User: The target is a leucine rich repeat variant from Lentzea: MQEPEETAAYFRLVCEDEVVHPDVLVAENPATSPVALFRLAAHEERAVRLALAHRADLPAKAYERLLGDSDPEVVRVAARRAHGKRFP
The starting antibody Fv is: VH: DVQLVESGGGLVQPGGSRKLSCAASGFTFSDYIMHWVRQAPEMGLEWVAYIFADGSDAYYGDTVKGRFTISRDNPKNTLFLQMTSLRSEDTAMYYCARIGVGLRPGEEYESYWGQGTSVTVSS VL: NIMLTQSPSSLAVSAGERVTMSCKSTQSLDLGGKGNKYLAWYQQKPGQSPKLLIYWASTRASGVPDRFTGSGSGTDFTLTINSVQPEDLAVYYCHQDLYPPTFGGGTKLEIK

Predicted complex (target, then binder):
Amino acid sequence: MQEPEETAAYFRLVCEDEVVHPDVLVAENPATSPVALFRLAAHEERAVRLALAHRADLPAKAYERLLGDSDPEVVRVAARRAHGKRFP
Amino acid sequence: DVQLVESGGGLVQPGGSRKLSCAASGFTFSDYIMHWVRQAPEMGLEWVAYIFADGSDAYYGDTVKGRFTISRDNPKNTLFLQMTSLRSEDTAMYYCARIGVGLRPGEEYESYWGQGTSVTVSS
Amino acid sequence: NIMLTQSPSSLAVSAGERVTMSCKSTQSLDLGGKGNKYLAWYQQKPGQSPKLLIYWASTRASGVPDRFTGSGSGTDFTLTINSVQPEDLAVYYCHQDLYPPTFGGGTKLEIK
């Protein structure tokens, strides 16, 4: 699993290269509710879904949704986080 | 024909316990987050708890945290609320609800509520 | 936790009149731009369970008459009923679940 600093730097670089979608800020906010995080996993904007995939604290169902994402990078990042939470 | 039917309410003494049930039908229960919401007599709505579709994660309002436990039995299409250390301020109509989107892409934001079951906490 | 403050707490109008009611949040439910606005409106008629009217601030739920309109952004949201009908007698609640879920205190609408 990639270390958190590298993940955060990658995310910041992506956001700074584009106009930040307002829901990226929601996806990054530590206070965002678990049900809202689950909903954001189906968001139309790739940047939002990628921001979610970098979190270490998503509900299990949100990781499952991101693992089925159409964007290969979202899947890769989600799999790294979900793998770290895998049970036997 | 989404249907949610709560049961298990009634009169209980302060400090007592009670377990509410909600029978679900008309949808794939195991695909949806489920909620409990309560309403004290002549008062507004207060969110109590919700639980993720597979039961993996559950969340509580501050006024009930530590005293109430939400759970579900997906094979039986049943949602539960175990209440302990009941207080007079827990007196309310308790609603079972399915709020928000399901797990499938493109599903609409929907909200379905039962008719409620009444809990009265009184000596 | 996010507090939702509704005003007025009650009002009475004649059938056919236009009604507006307010919901104010202690934190933004809209981060600006084209992002979602994380506010819903519910209607609760006497003796009934709540019914969803509006979600994401302005999208009408299925089967909701077009006289109901939701608007607003940031911390300030409005529900409007363009031509009130007798069957609109209810308490109206705003709700958010962007943060731990909360409801507003409600606005009671009576028809003269």
Where do they meet?

Reply: The modelled site is largely helical. Heavy-chain loops cover target P34, V35, F38 and P59 to K61, light-chain loops meet P22 to V26, A31 and S33, and both chains reach R39. Every structure and every shift in binding here comes from computation, with no measurement to confirm it. Numbering is sequential along each chain, and residues without a chain label are the target's.

User: What does heavy-chain G102S do?

Reply: Predicted binding is essentially unchanged, so the starting design remains the current lead. This CDR-H3 glycine grazes F38, and serine only grazes R65. A new backbone hydrogen bond from heavy-chain G100 to R39 brings no clear benefit.

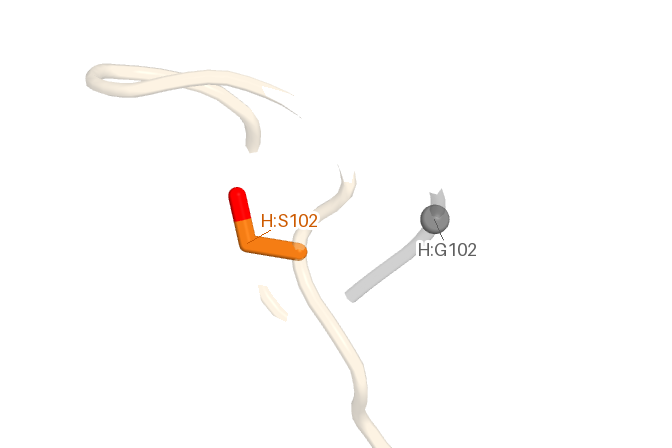
Heavy-chain G102S is overlaid on the new pose, with old side chains gray, new ones orange and target residues blue in these close-ups, though none is near enough here. Throughout, dashed lines are the polar contacts of just the one model drawn; only those that persist from model to model count as bonds in the text.

User: And heavy-chain F52W + light-chain G33T?

Reply: The calculation is about neutral, and neither mutation is kept. In CDR-H2, tryptophan retains P34, F38 and K61 while trading P59 for V35. In CDR-L1, threonine reaches H21 where glycine has no stable partner. The pose shifts, gaining a hydrogen bond to D23 and losing one to A60, so the effects may cancel.

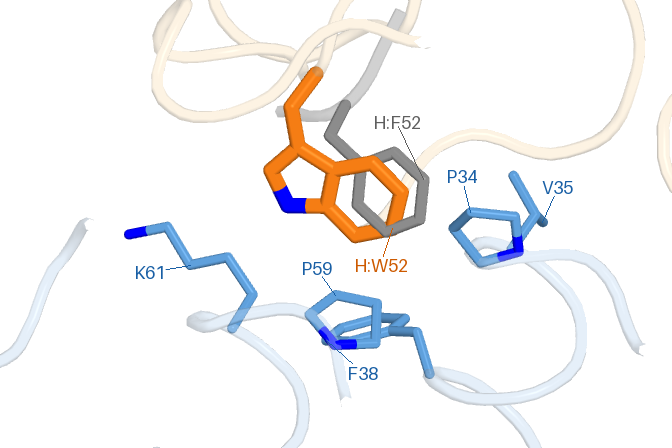
Heavy-chain F52W is shown with target P34, V35, F38, P59 and K61.

User: What about heavy-chain F52D + light-chain L31Y?

Reply: Predicted binding is reduced, with no reliable pose. Aspartate puts charge where phenylalanine lies against P34, F38, P59 and K61, and tyrosine adds bulk where leucine meets P22, L25 and V26. Either could disturb these largely nonpolar contacts.

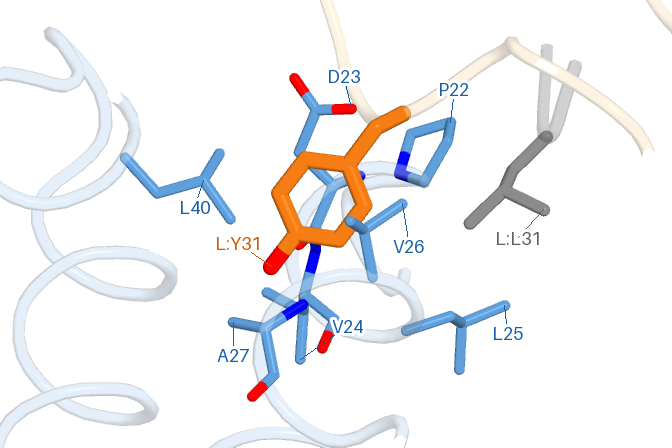
Light-chain L31Y is placed on the earlier pose beside target P22 to A27 and L40.

User: Heavy-chain Y50R + G100S?

Reply: This variant is disfavored, and its placement is uncertain. The CDR-H2 tyrosine rests on V35 and hydrogen-bonds to its backbone, which flexible, charged arginine may fail to reproduce. Replacing the glycine that brushes R39 could also contribute.

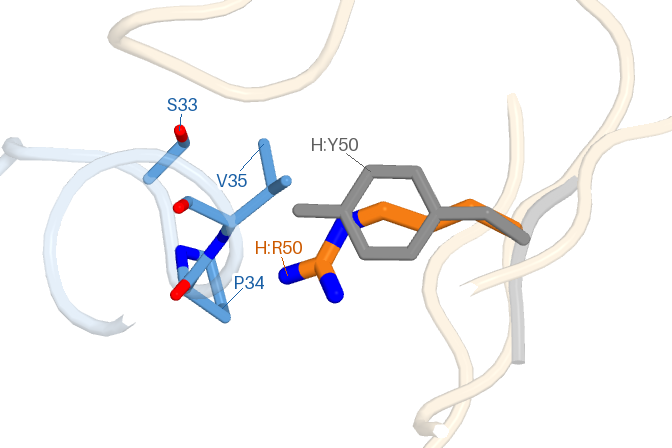
Heavy-chain Y50R is placed on the earlier pose near target S33, P34 and V35.

User: Light-chain G32A?

Reply: Predicted binding is improved, making this the current lead. Glycine only skims P22, whereas alanine's backbone hydrogen-bonds to D23. Light-chain L31 trades L25 for D23, and light-chain D97 loses its R39 salt bridge. Alanine restricts backbone motion, so it may steady CDR-L1 against D23.

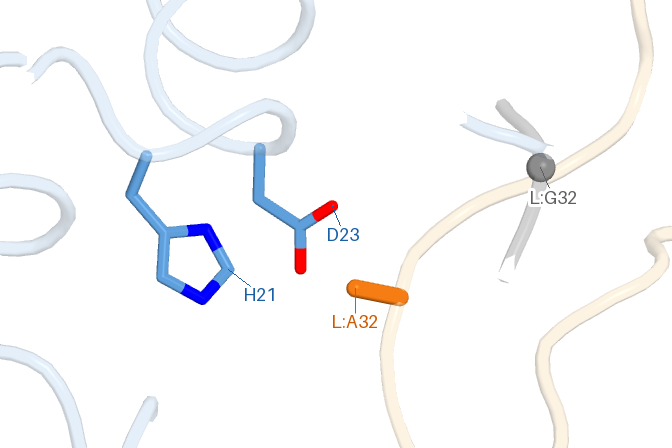
Light-chain G32A is overlaid on the new pose beside target H21 and D23.

User: What happens with light-chain A32R?

Reply: Predicted binding is sharply reduced. No dependable pose emerges, but a long, charged side chain may not fit where alanine brings its backbone up to D23.

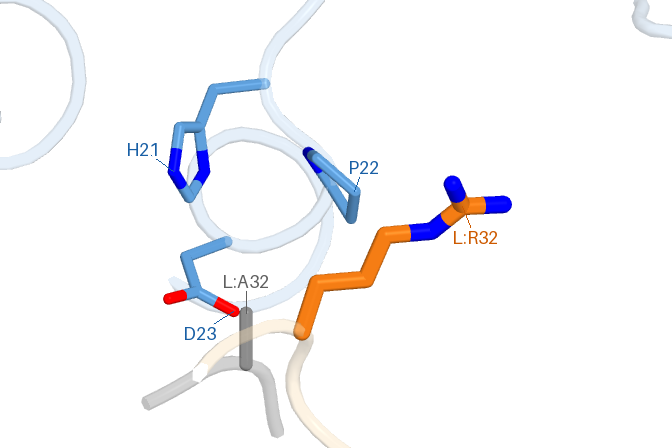
Light-chain A32R appears with target H21, P22 and D23.

User: Light-chain L31N + D97S?

Reply: The calculation strongly disfavors the pair and settles on no clear pose. In the current lead, the leucine lies against D23 and V26, and the CDR-L3 aspartate's backbone bonds to S33. Polar asparagine may suit V26 poorly, though the two effects cannot be separated.

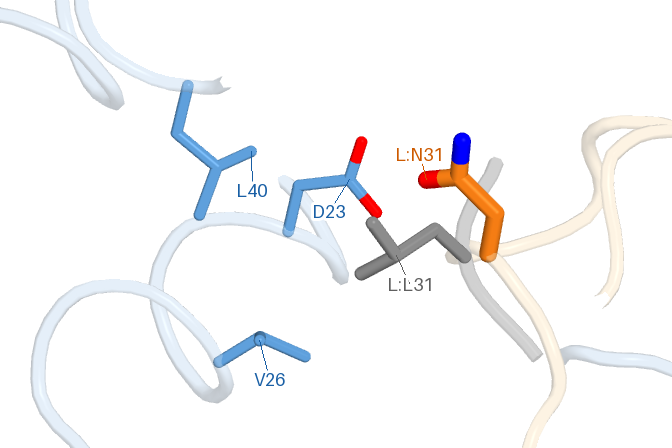
Light-chain L31N is placed on the earlier pose with target D23, V26 and L40.

User: Heavy-chain D57E + light-chain A32S?

Reply: Predicted binding falls steeply, leaving no trustworthy geometry. The aspartate contacts P59 and bonds to the A60 backbone, while the alanine bonds to D23. Extra length or an added hydroxyl might upset these contacts, but the cause is unresolved.

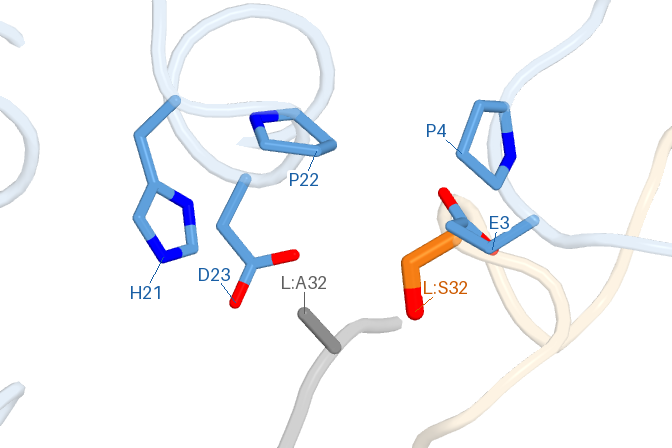
Light-chain A32S is placed on the earlier pose near target E3, P4 and H21 to D23.

User: How does heavy-chain A53F + light-chain G33H fare?

Reply: Predicted binding is greatly improved, and both mutations join the current lead. Neither original residue has a lasting contact. Phenylalanine now lies against F38 and K61, while heavy-chain F52 and D54 release K61. Histidine reaches H43 and E44, and its backbone bonds to D23. The rings plausibly cover unused surface on both sides of the site, though neither can be credited alone.

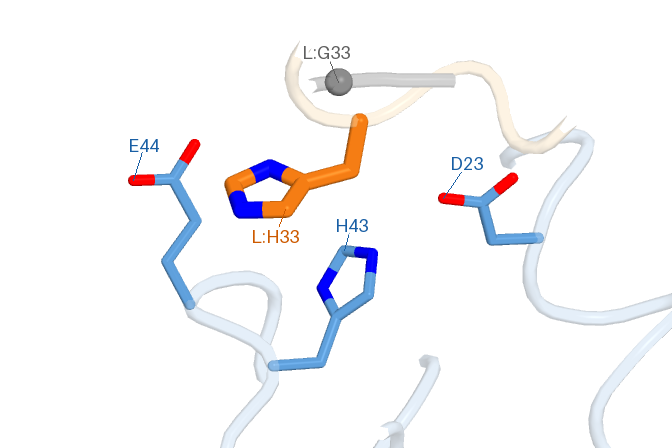
Light-chain G33H is shown with target D23, H43 and E44.

User: Heavy-chain F53E + D57V?

Reply: This pair is disfavored. Glutamate gives up the ring's F38 and K61 contacts and takes over P59 and the A60 backbone bond, while valine holds nothing steadily. The pose shifts and heavy-chain Y50 loses V35, which new contacts elsewhere apparently cannot offset.

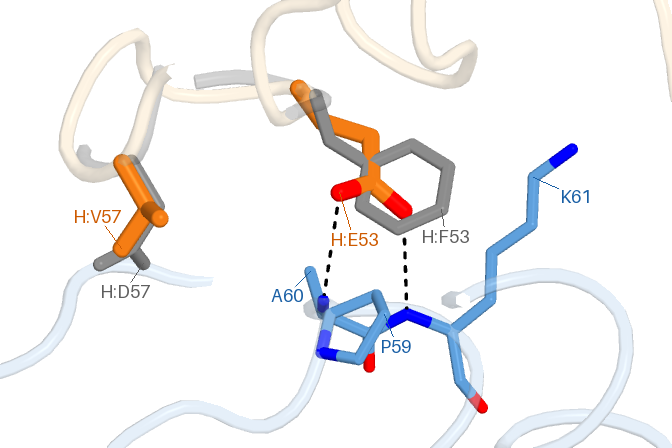
Heavy-chain F53E + D57V is overlaid on the new pose with target P59, A60 and K61.

User: Heavy-chain Y59Q + light-chain Y38S?

Reply: Predicted binding is reduced. Glutamine preserves the P34 contact, but serine scarcely reaches R39, where the light-chain tyrosine covers both A36 and R39. Losing that ring is a plausible cause, although heavy-chain Y50 also slips off P34.

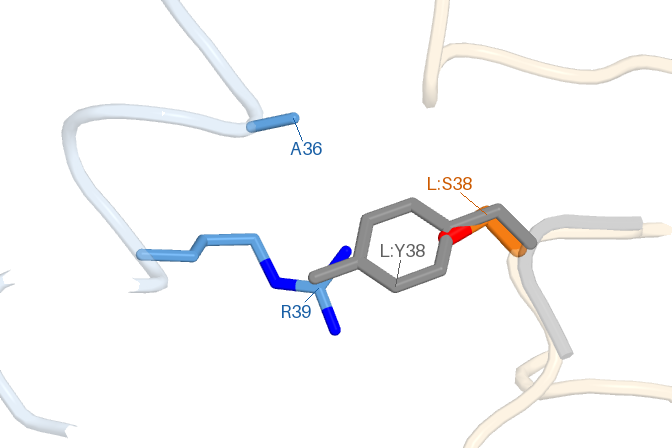
Light-chain Y38S appears beside target A36 and R39.

User: And heavy-chain F52Y + L103P?

Reply: The variant is strongly disfavored and cannot be placed reliably. Both original residues contact F38, and the phenylalanine also meets P34, V35 and P59. A hydroxyl may be costly in that nonpolar patch, or proline may distort CDR-H3.

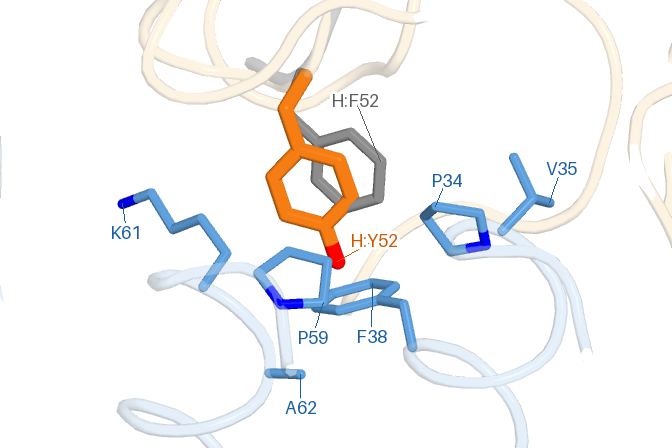
Heavy-chain F52Y is shown among target P34, V35, F38, P59, K61 and A62.

User: Heavy-chain Y109E + light-chain L98S?

Reply: The calculation favors this variant, which becomes the current lead. Tyrosine hardly reaches R39, whereas glutamate forms a salt bridge with it. Serine keeps leucine's hydrogen bonds to S33, which use the binder's backbone. Heavy-chain V101 gains V35 and F38, while heavy-chain L103 trades F38 for a backbone bond to R65. Charge pairing may explain the gain, but no variant isolates it.

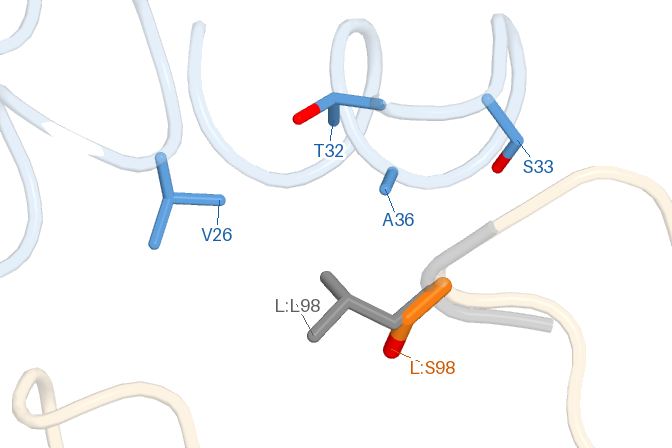
Light-chain L98S appears with target V26, T32, S33 and A36.

User: What about light-chain H33R + D97E?

Reply: Predicted binding is greatly reduced. Arginine loses histidine's hold on D23, H43 and E44, and light-chain L31 leaves D23 and L40. Glutamate retains the S33 bond and the R39 salt bridge, which aspartate has regained in the current lead, so suspicion falls mainly on CDR-L1.

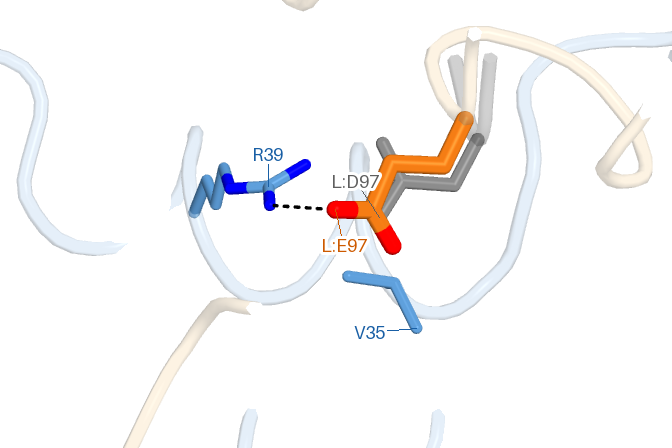
Light-chain D97E is shown beside target V35 and R39.

User: Heavy-chain Y50F + R104Y?

Reply: This is heavily disfavored by the calculation. Phenylalanine touches P34 and V35 but lacks the hydroxyl to bond to the V35 backbone. The new tyrosine loses arginine's faint R65 contact, and heavy-chain P105 leaves A42. The missing hydrogen bond may matter, as may a disturbed CDR-H3.

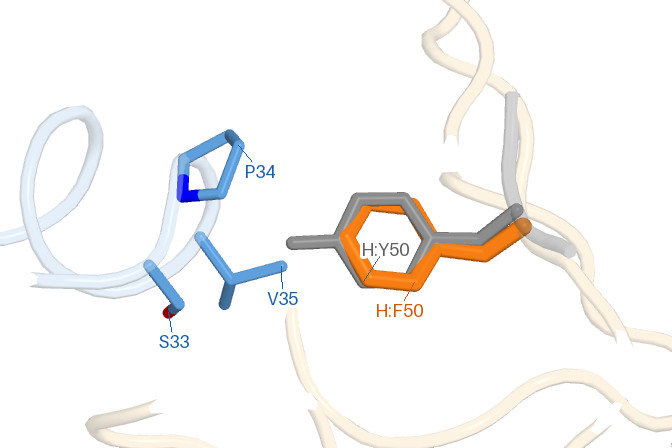
Heavy-chain Y50F appears with target S33, P34 and V35.

User: Heavy-chain D57E + G102P?

Reply: Predicted binding is reduced. Glutamate keeps P59 and the A60 bond, and proline grazes F38 as glycine does. Light-chain L31 loses D23, but the contacts offer little explanation.

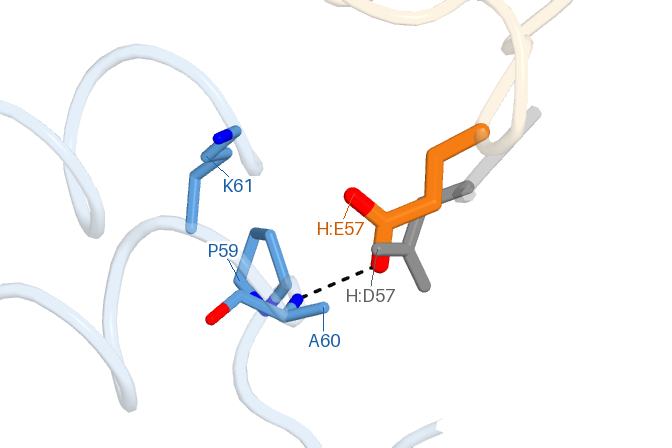
Heavy-chain D57E is shown with target P59, A60 and K61.

User: Heavy-chain Y50W + light-chain Y38F?

Reply: Predicted binding drops sharply, and the pose is uncertain. Tryptophan is bulkier and lacks the hydroxyl for the V35 bond, which may be the problem. The tyrosine against R39 also loses its hydroxyl, so either mutation could be responsible.

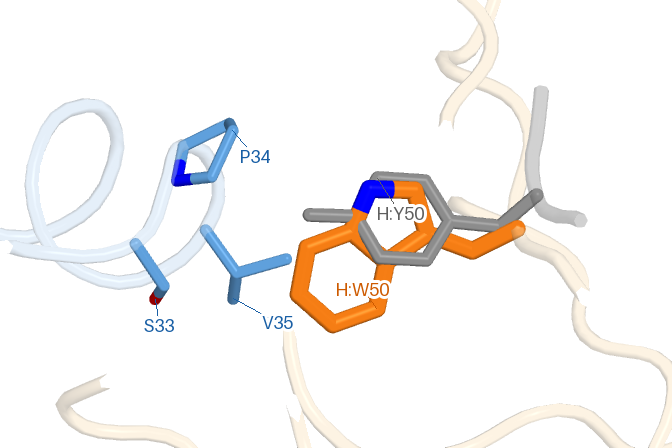
Heavy-chain Y50W appears near target S33, P34 and V35.

User: Which design comes out best overall?

Reply: The one carrying heavy-chain A53F + Y109E and light-chain G32A + G33H + L98S. Its predicted binding is greatly improved over the start, and its interface is modelled with confidence.

Its sequence is: VH: DVQLVESGGGLVQPGGSRKLSCAASGFTFSDYIMHWVRQAPEMGLEWVAYIFFDGSDAYYGDTVKGRFTISRDNPKNTLFLQMTSLRSEDTAMYYCARIGVGLRPGEEEESYWGQGTSVTVSS VL: NIMLTQSPSSLAVSAGERVTMSCKSTQSLDLAHKGNKYLAWYQQKPGQSPKLLIYWASTRASGVPDRFTGSGSGTDFTLTINSVQPEDLAVYYCHQDSYPPTFGGGTKLEIK

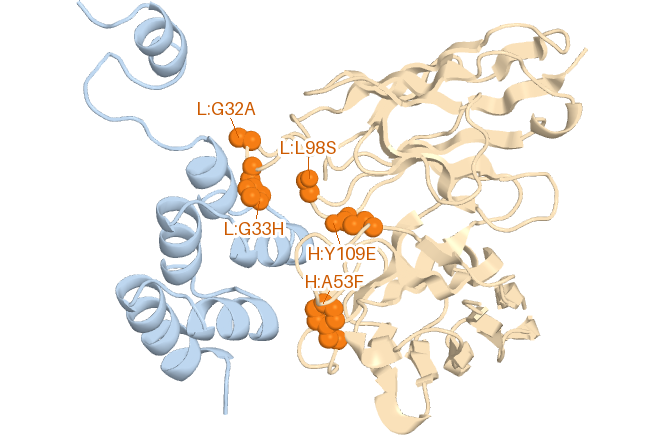
The whole complex shows the target in pale blue, the binder in pale orange and the mutated side chains as orange spheres.

User: What does this target want from a binder?

Reply: The predictions favor aromatic and nonpolar cover over P34, V35 and F38, supplied by heavy-chain Y50, F52, F53, Y59 and V101. Heavy-chain Y50 and D57 add hydrogen bonds to the V35 and A60 backbones. R39 suits acidic partners, heavy-chain E109 and light-chain D97, alongside the ring of light-chain Y38. Around D23, the preferred set is nonpolar light-chain L31, small light-chain A32, and light-chain H33 reaching H43 and E44. S33 is held by the CDR-L3 backbone, so serine suffices at light-chain position 98.

The clearest thing to avoid is arginine at light-chain position 32. Variants that replace heavy-chain Y50 or D57, put acids at heavy-chain positions 52 or 53, or replace light-chain L31, H33 or Y38 are also disfavored by the calculation, though that evidence comes entirely from paired mutations.